# Designing a nanobody against a SusG-like domain

The target is the alpha-amylase SusG-like C-terminal domain-containing protein of Alkalibacterium sp. 20, possibly just one domain of it. The binder is a nanobody, numbered sequentially along its chain.

Target sequence: MRKEHDILVKGSFKLTLPDDPQIFAYERELDNEKWTVIANLSDTEQARSIHNTAVQALISNYDKKEYDLADLKLKPYEAFVFRNE

Starting nanobody: EVQLVESGGGLVQAGGSLRLSCAASGSVYNVLFMGWYRQAPGKQRVVVASIDSEGGTNYSNSVKGRFTISRDNAKNTVYLQMNSLKPEDTAVYYCWLLDININLYWGQGTQVTVSS

Computed backbone of the complex, before any changes:
Amino acid sequence: MRKEHDILVKGSFKLTLPDDPQIFAYERELDNEKWTVIANLSDTEQARSIHNTAVQALISNYDKKEYDLADLKLKPYEAFVFRNE
Amino acid sequence: EVQLVESGGGLVQAGGSLRLSCAASGSVYNVLFMGWYRQAPGKQRVVVASIDSEGGTNYSNSVKGRFTISRDNAKNTVYLQMNSLKPEDTAVYYCWLLDININLYWGQGTQVTVSS
Repeated sequence: MRKEHDILVKGSFKLTLPDDPQIFAYERELDNEKWTVIANLSDTEQARSIHNTAVQALISNYDKKEYDLADLKLKPYEAFVFRNE
Repeated sequence: EVQLVESGGGLVQAGGSLRLSCAASGSVYNVLFMGWYRQAPGKQRVVVASIDSEGGTNYSNSVKGRFTISRDNAKNTVYLQMNSLKPEDTAVYYCWLLDININLYWGQGTQVTVSS
């Protein structure tokens, strides 16, 4: 519980899609654990191919449990967090 | 709930400056990021700048070196100092906020018009 919130705030920061005009994505790393946040900051559906894998959402503002990063589709303002392996 | 109110927009000549403000009110706790988007007529919204809770900043390439994002944590307010403005900076500028629960909030926007 506290660990999830601490890593989102206190961990080292790295933007993972810095040139994307609509998708805001970053990593936080704390105590050898790394989490990634991905957010569609636009008012239109966005599609991206980021990695050849699917991930389990730790948090999703659309309450989705799984995201396919190979065929990632995000509705307007959709955002989620996953734990990196 | 969180409400975001932008201000500071207006008409300015190319080469000029403007400072935008965005005040967040309501249940504003545990903010991860605040930032700015802009939307030019007939185009999709594009990221302009972001600032995290520890003051780390990021900028789109089109504004890097000209725009500066800053925040006042005590007032839950983010600012965008826009220098060396160009006609292509003409857009509605929107403030956004991402909280620790990954809720995303948007303001109503403030118009910036840069005349040649």

The target's site spans largely hydrophobic strand residues (F13, F24, Y26, V37, I59, Y77, V81), a helix (H5, L8, V9) and loops (P21, L41, D43). All complexes here are computer models, and all outcomes are predictions rather than measurements.

Every edit is to the binder. Each mutant is built on, and compared with, the current lead, initially the starting nanobody.

## 1. Mutant L104->K

Problem: L104 in CDR3 rests against target L41 and Y77. Does L104->K gain or lose predicted affinity?

Solution: It loses predicted affinity and is dropped. The model cannot place the binder reliably, perhaps because a charge suits this hydrophobic spot poorly.

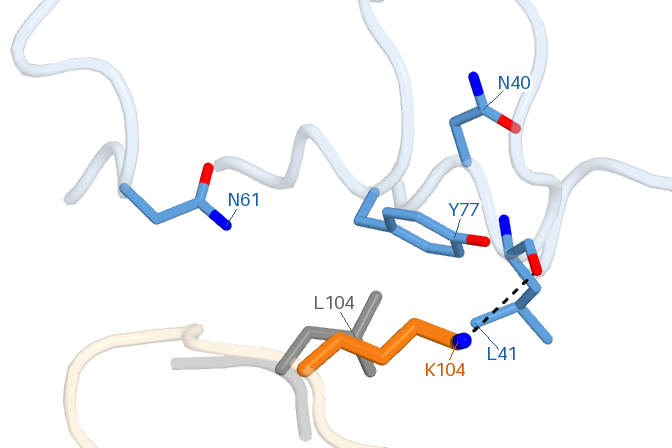
L104->K near target L41 and Y77, with the old side chain gray, the new one orange and target residues blue. Only one of the repeated predictions is pictured each time, with dashes for its possible hydrogen bonds; the text counts only contacts that most of the models share.

## 2. Mutant L32->F + F33->R

Problem: In CDR1, L32 touches target L8, while F33 meets target F13, F24 and Y26. Does L32->F + F33->R do anything to binding?

Solution: Yes, modelled binding weakens, and the lead stays. No dependable complex emerges. Arginine may be unwelcome among these aromatic rings, though neither edit is isolated.

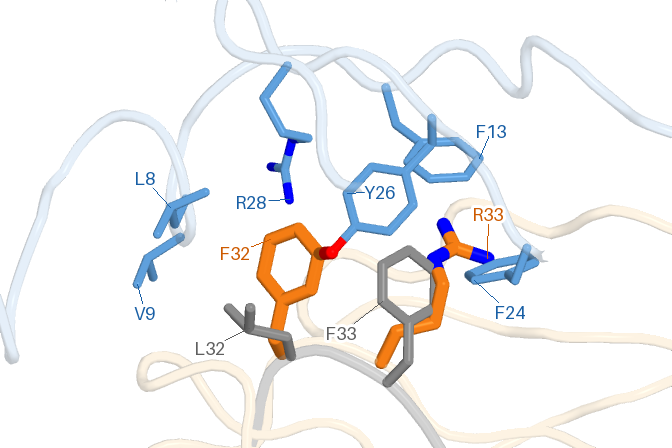
L32->F + F33->R near target L8, F13, F24 and Y26.

## 3. Mutant L32->E

Problem: L32 of CDR1 lies against target L8. Where does L32->E stand relative to the current lead?

Solution: Far ahead in predicted binding, so it becomes the lead. E32 keeps target L8, reaches F13, hydrogen-bonds to Y26 and forms a salt bridge with R28. Glutamate probably satisfies polar groups that leucine cannot. Binder F33 also gains target L15, and binder D52 and E54 gain target F13.

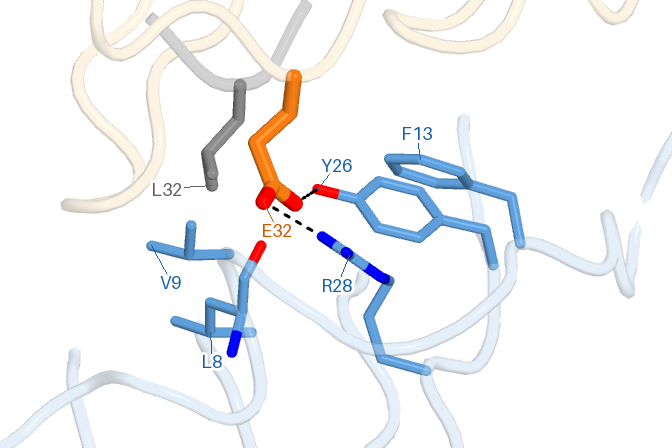
L32->E near target L8, F13, Y26 and R28.

## 4. Mutant N58->Y

Problem: N58 in CDR2 touches target L15 and hydrogen-bonds to the backbone of P18. Does N58->Y damage the interface?

Solution: No, binding is predicted to hold, and the lead is unchanged. Y58 keeps the target L15 contact without the hydrogen bond, suggesting that bond is dispensable.

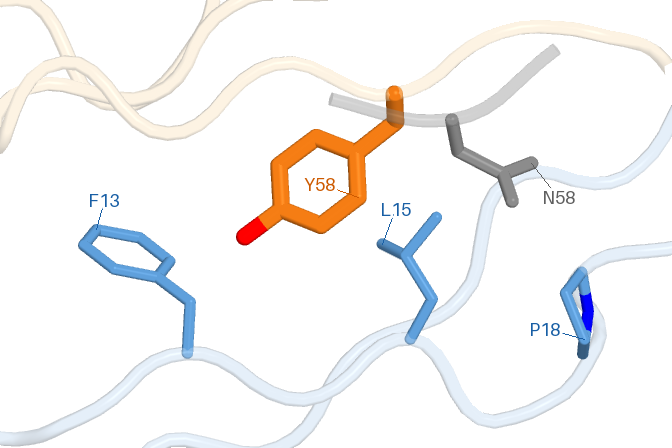
N58->Y near target F13, L15 and P18.

## 5. Mutant F33->Y + L104->W

Problem: F33 sits among target F13, L15, F24 and Y26, and L104 meets target L41 and Y77. Does F33->Y + L104->W raise or lower affinity?

Solution: Predicted affinity falls sharply, and the mutant is discarded. Its placement is uncertain. Both side chains grow, so crowding is plausible, but either could be responsible.

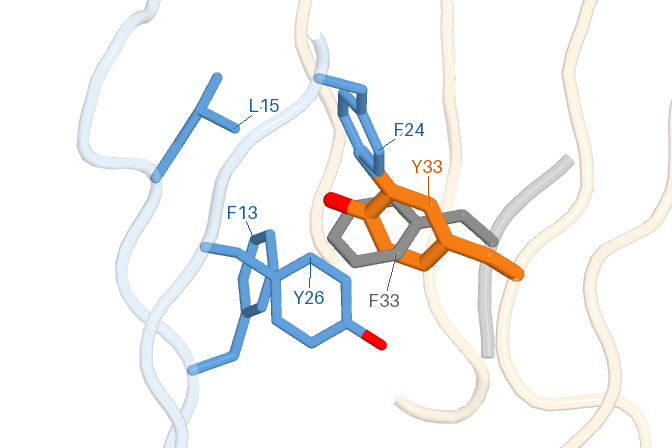
F33->Y near target F13, L15, F24 and Y26.

## 6. Mutant E54->Y + L98->F

Problem: E54 in CDR2 touches target F13, and L98 in CDR3 touches target Y26. Does E54->Y + L98->F affect binding at all?

Solution: Yes, it weakens computed binding and is not kept. Y54 retains target F13 and adds G11, hydrogen-bonding to its backbone. F98 meets target Y26, V37, A39 and A79. These richer contacts do not explain the loss.

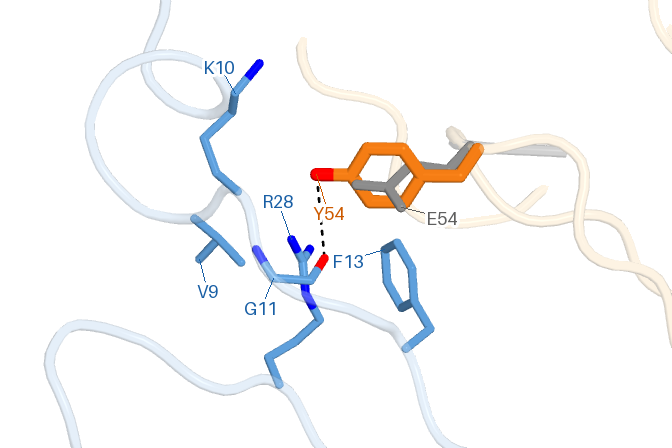
E54->Y near target G11 and F13.

## 7. Mutant F33->S

Problem: F33 nestles against target F13, L15, F24 and Y26. Is F33->S ahead of, behind or level with the current lead?

Solution: Behind in predicted binding, so the lead stands. S33 reaches only target F24, and binder E32 loses its hydrogen bond to target Y26. Although binder L98 picks up target F24, serine seems too small to fill the ring's place.

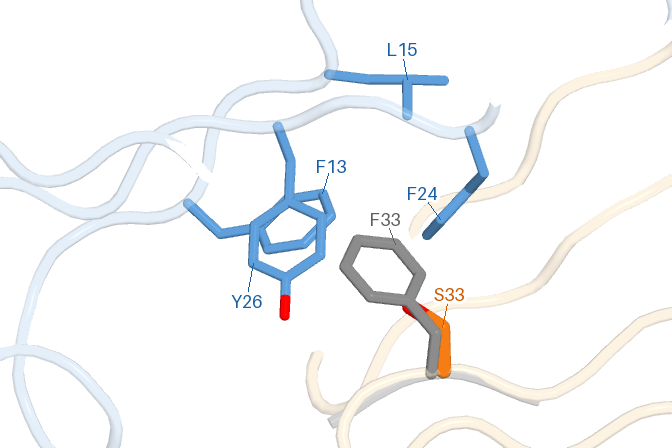
F33->S near target F13, L15, F24 and Y26.

## 8. Mutant E54->Q + I102->M

Problem: E54 contacts target F13, while I102 in CDR3 covers target V37, I59, A79 and V81. Does E54->Q + I102->M harm the interface?

Solution: No, predicted binding benefits greatly, making this the new lead. Q54 keeps target F13 and hydrogen-bonds to the G11 backbone. M102 keeps isoleucine's partners, adds target F80 and hydrogen-bonds through its own backbone to target N61. Flexible methionine may fit this patch better, but the credit cannot be divided.

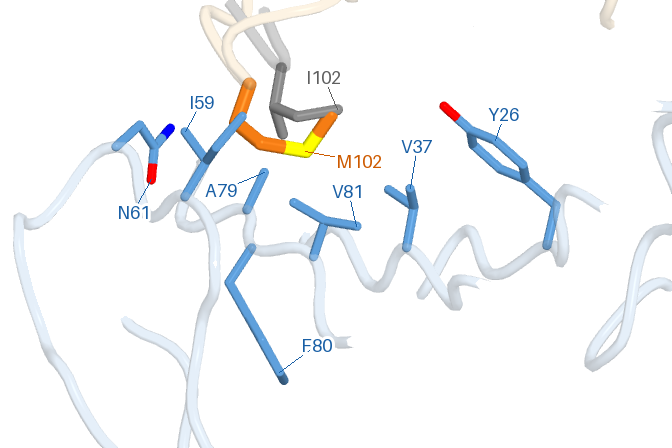
I102->M near target V37, I59, N61, A79, F80 and V81.

## 9. Mutant M102->D

Problem: M102 lies on target V37, I59, A79, F80 and V81, its backbone bonded to N61. Is affinity gained or lost with M102->D?

Solution: Much predicted affinity is lost, so methionine stays. The model finds no convincing arrangement, probably because burying a carboxylate against hydrophobic residues is costly.

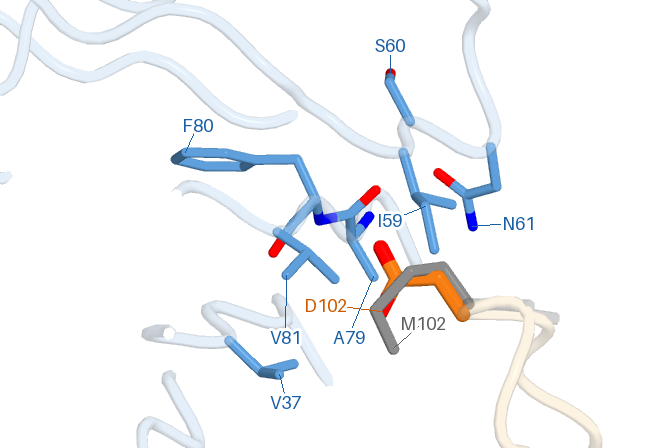
M102->D near target V37, I59, A79, F80 and V81.

## 10. Mutant L104->P

Problem: L104 leans on target L41 and Y77. Does L104->P make any difference to binding?

Solution: Yes, modelled binding is much weaker, and the edit is dropped. No reliable complex results. Proline lacks leucine's reach and may also distort the backbone.

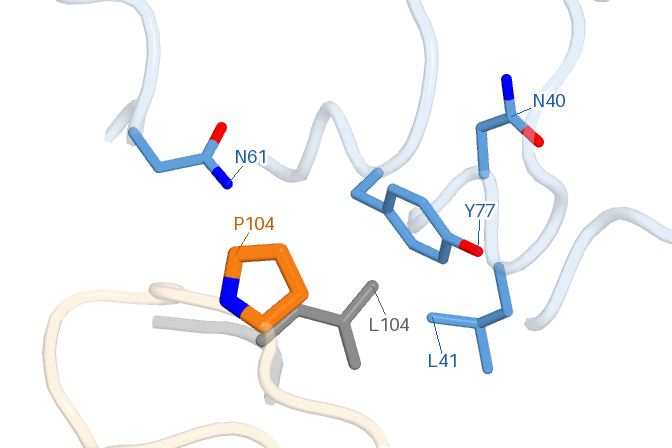
L104->P near target L41 and Y77.

## 11. Mutant M102->K

Problem: M102 covers the target patch of V37, I59, A79, F80 and V81, and bonds to N61. Where does M102->K stand against the current lead?

Solution: Far behind in predicted binding, so it is set aside. K102 retains target V37, I59, V81 and the N61 bond but loses A79 and F80. Binder Q54 also loses its bond to target G11. Together with the aspartate result, this suggests the patch disfavors either charge.

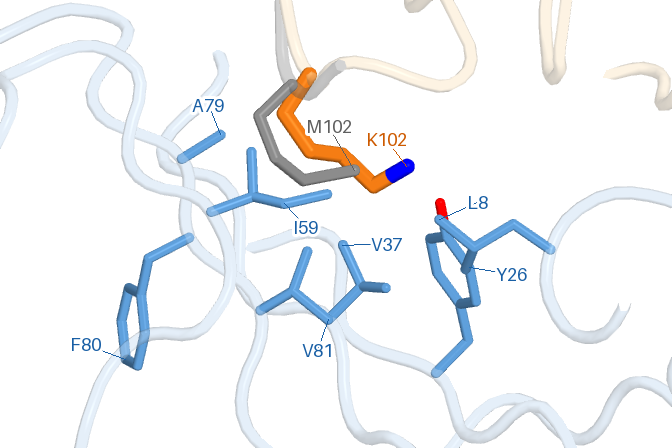
M102->K near target V37, I59, A79, F80 and V81.

## 12. Mutant L104->G

Problem: The side chain of L104 contacts target L41 and Y77. Does L104->G damage the interface?

Solution: Yes, predicted binding suffers badly, and leucine stays. The binder's position becomes uncertain. Glycine presumably leaves this spot uncovered and loosens the backbone.

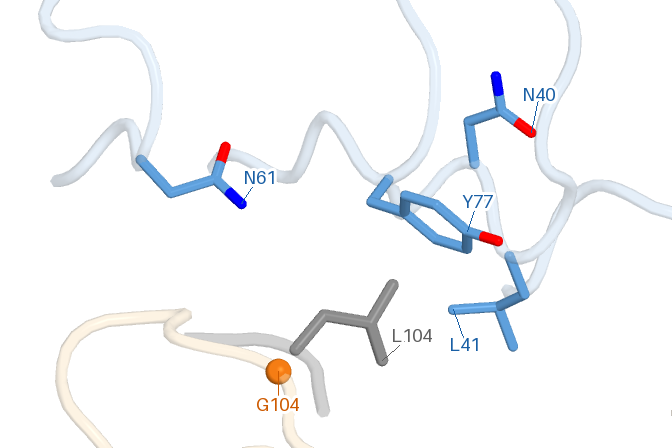
L104->G near target L41 and Y77.

## 13. Mutant G56->N + I100->L

Problem: G56 in CDR2 has no consistent partner, and I100 in CDR3 touches target L8. Does G56->N + I100->L gain or lose affinity?

Solution: It gains predicted affinity and takes the lead. N56 meets target F13, while L100 spans target H5, L8 and V9. Binder D52 and Q54 give up target F13, gaining a salt bridge to R28 and a hydrogen bond to the V9 backbone, respectively. Broader helix coverage may help, though neither edit is isolated.

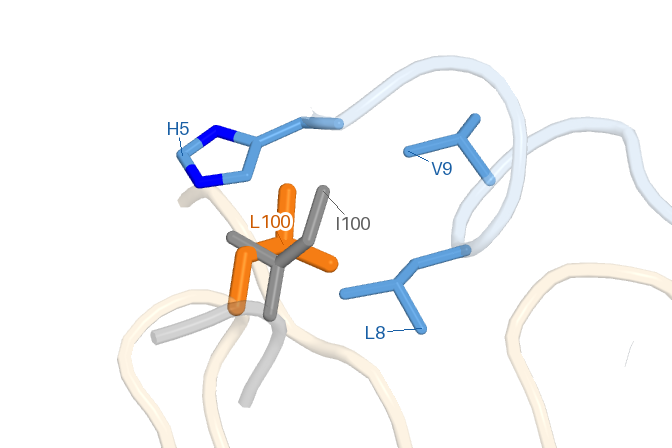
I100->L near target H5, L8 and V9.

## 14. Mutant F33->A + L104->K

Problem: F33 contacts target F13, F24 and Y26, and L104 contacts target L41 and Y77. Does F33->A + L104->K change binding?

Solution: Yes, computed binding weakens greatly, and the lead remains. No trustworthy complex forms. Both edits probably contribute, since shrinking F33 and charging position 104 each hurt earlier designs.

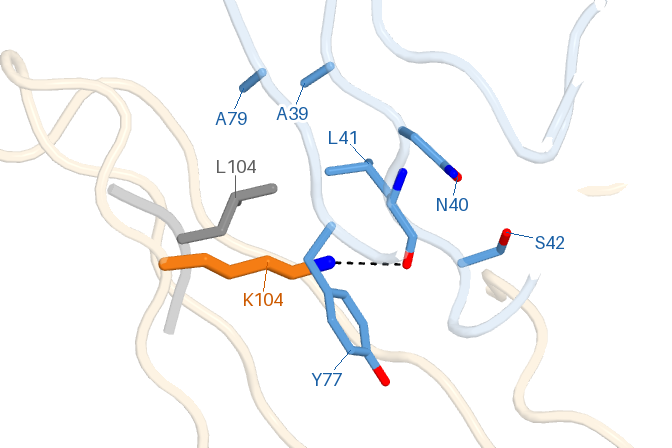
L104->K near target L41, Y77 and A79.

## 15. Mutant S50->N + L100->F

Problem: S50 in CDR2 touches target F24, and L100 lies along target H5, L8 and V9. How does S50->N + L100->F compare with the current lead?

Solution: It is about level in predicted binding and is not adopted. Both new residues keep the same partners, suggesting room for larger side chains without evident reward.

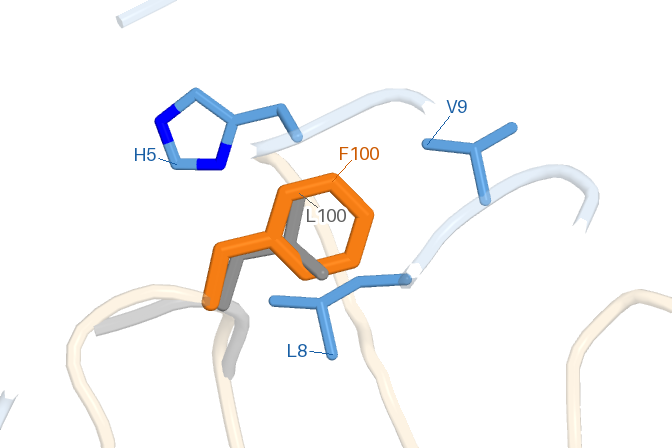
L100->F near target H5, L8 and V9.

## 16. Mutant N101->D + L104->M

Problem: N101 in CDR3 only grazes target H5 and I59, while L104 meets target L41 and Y77. Does N101->D + L104->M hurt the interface?

Solution: No, binding is expected to hold, and the lead is retained. D101 forms a salt bridge with target R2 and a hydrogen bond to H5, without net gain. M104 keeps leucine's partners, probably because it is similarly sized and hydrophobic.

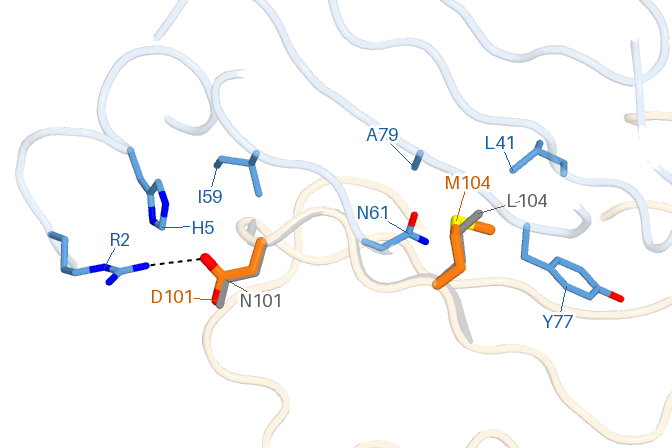
N101->D + L104->M near target R2, H5, L41 and Y77.

## What this target wants

The best design is mutant 13, carrying L32->E + E54->Q + G56->N + I100->L + I102->M. It is predicted to bind far better than the start, with a confidently modelled interface.

Final sequence: EVQLVESGGGLVQAGGSLRLSCAASGSVYNVEFMGWYRQAPGKQRVVVASIDSQGNTNYSNSVKGRFTISRDNAKNTVYLQMNSLKPEDTAVYYCWLLDLNMNLYWGQGTQVTVSS

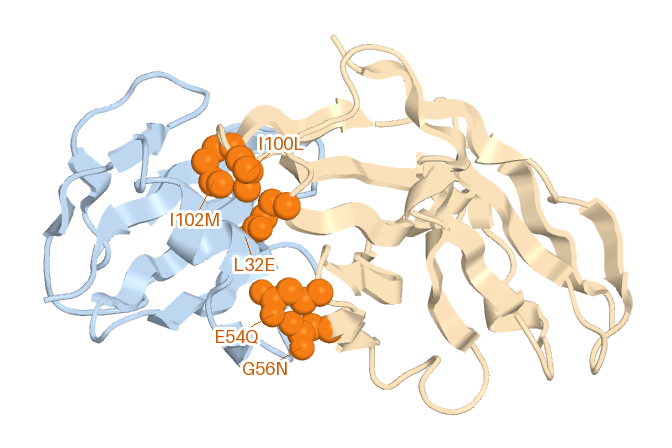
The final complex, with the target pale blue, the binder pale orange and side chains differing from the start as orange spheres.

The predictions favor a hydrophobic center: binder F33 against target F13, F24 and Y26, M102 on the patch around target V37 and V81, and leucine or methionine at 104 against target L41 and Y77. Binder position 100 accepts leucine or phenylalanine along the target helix. Binder Y37, R45, V47, W96 and W106 also contact the target but remain untested.

Around that center, the models favor polar residues with partners, above all binder E32 beside target Y26 and R28. Binder Q54 and N56 accompany gains, though only in paired edits.

The predictions argue against charge at 102 or 104, proline or glycine at 104, and shrinking F33. Extra bulk or an added salt bridge does not by itself ensure better predicted binding.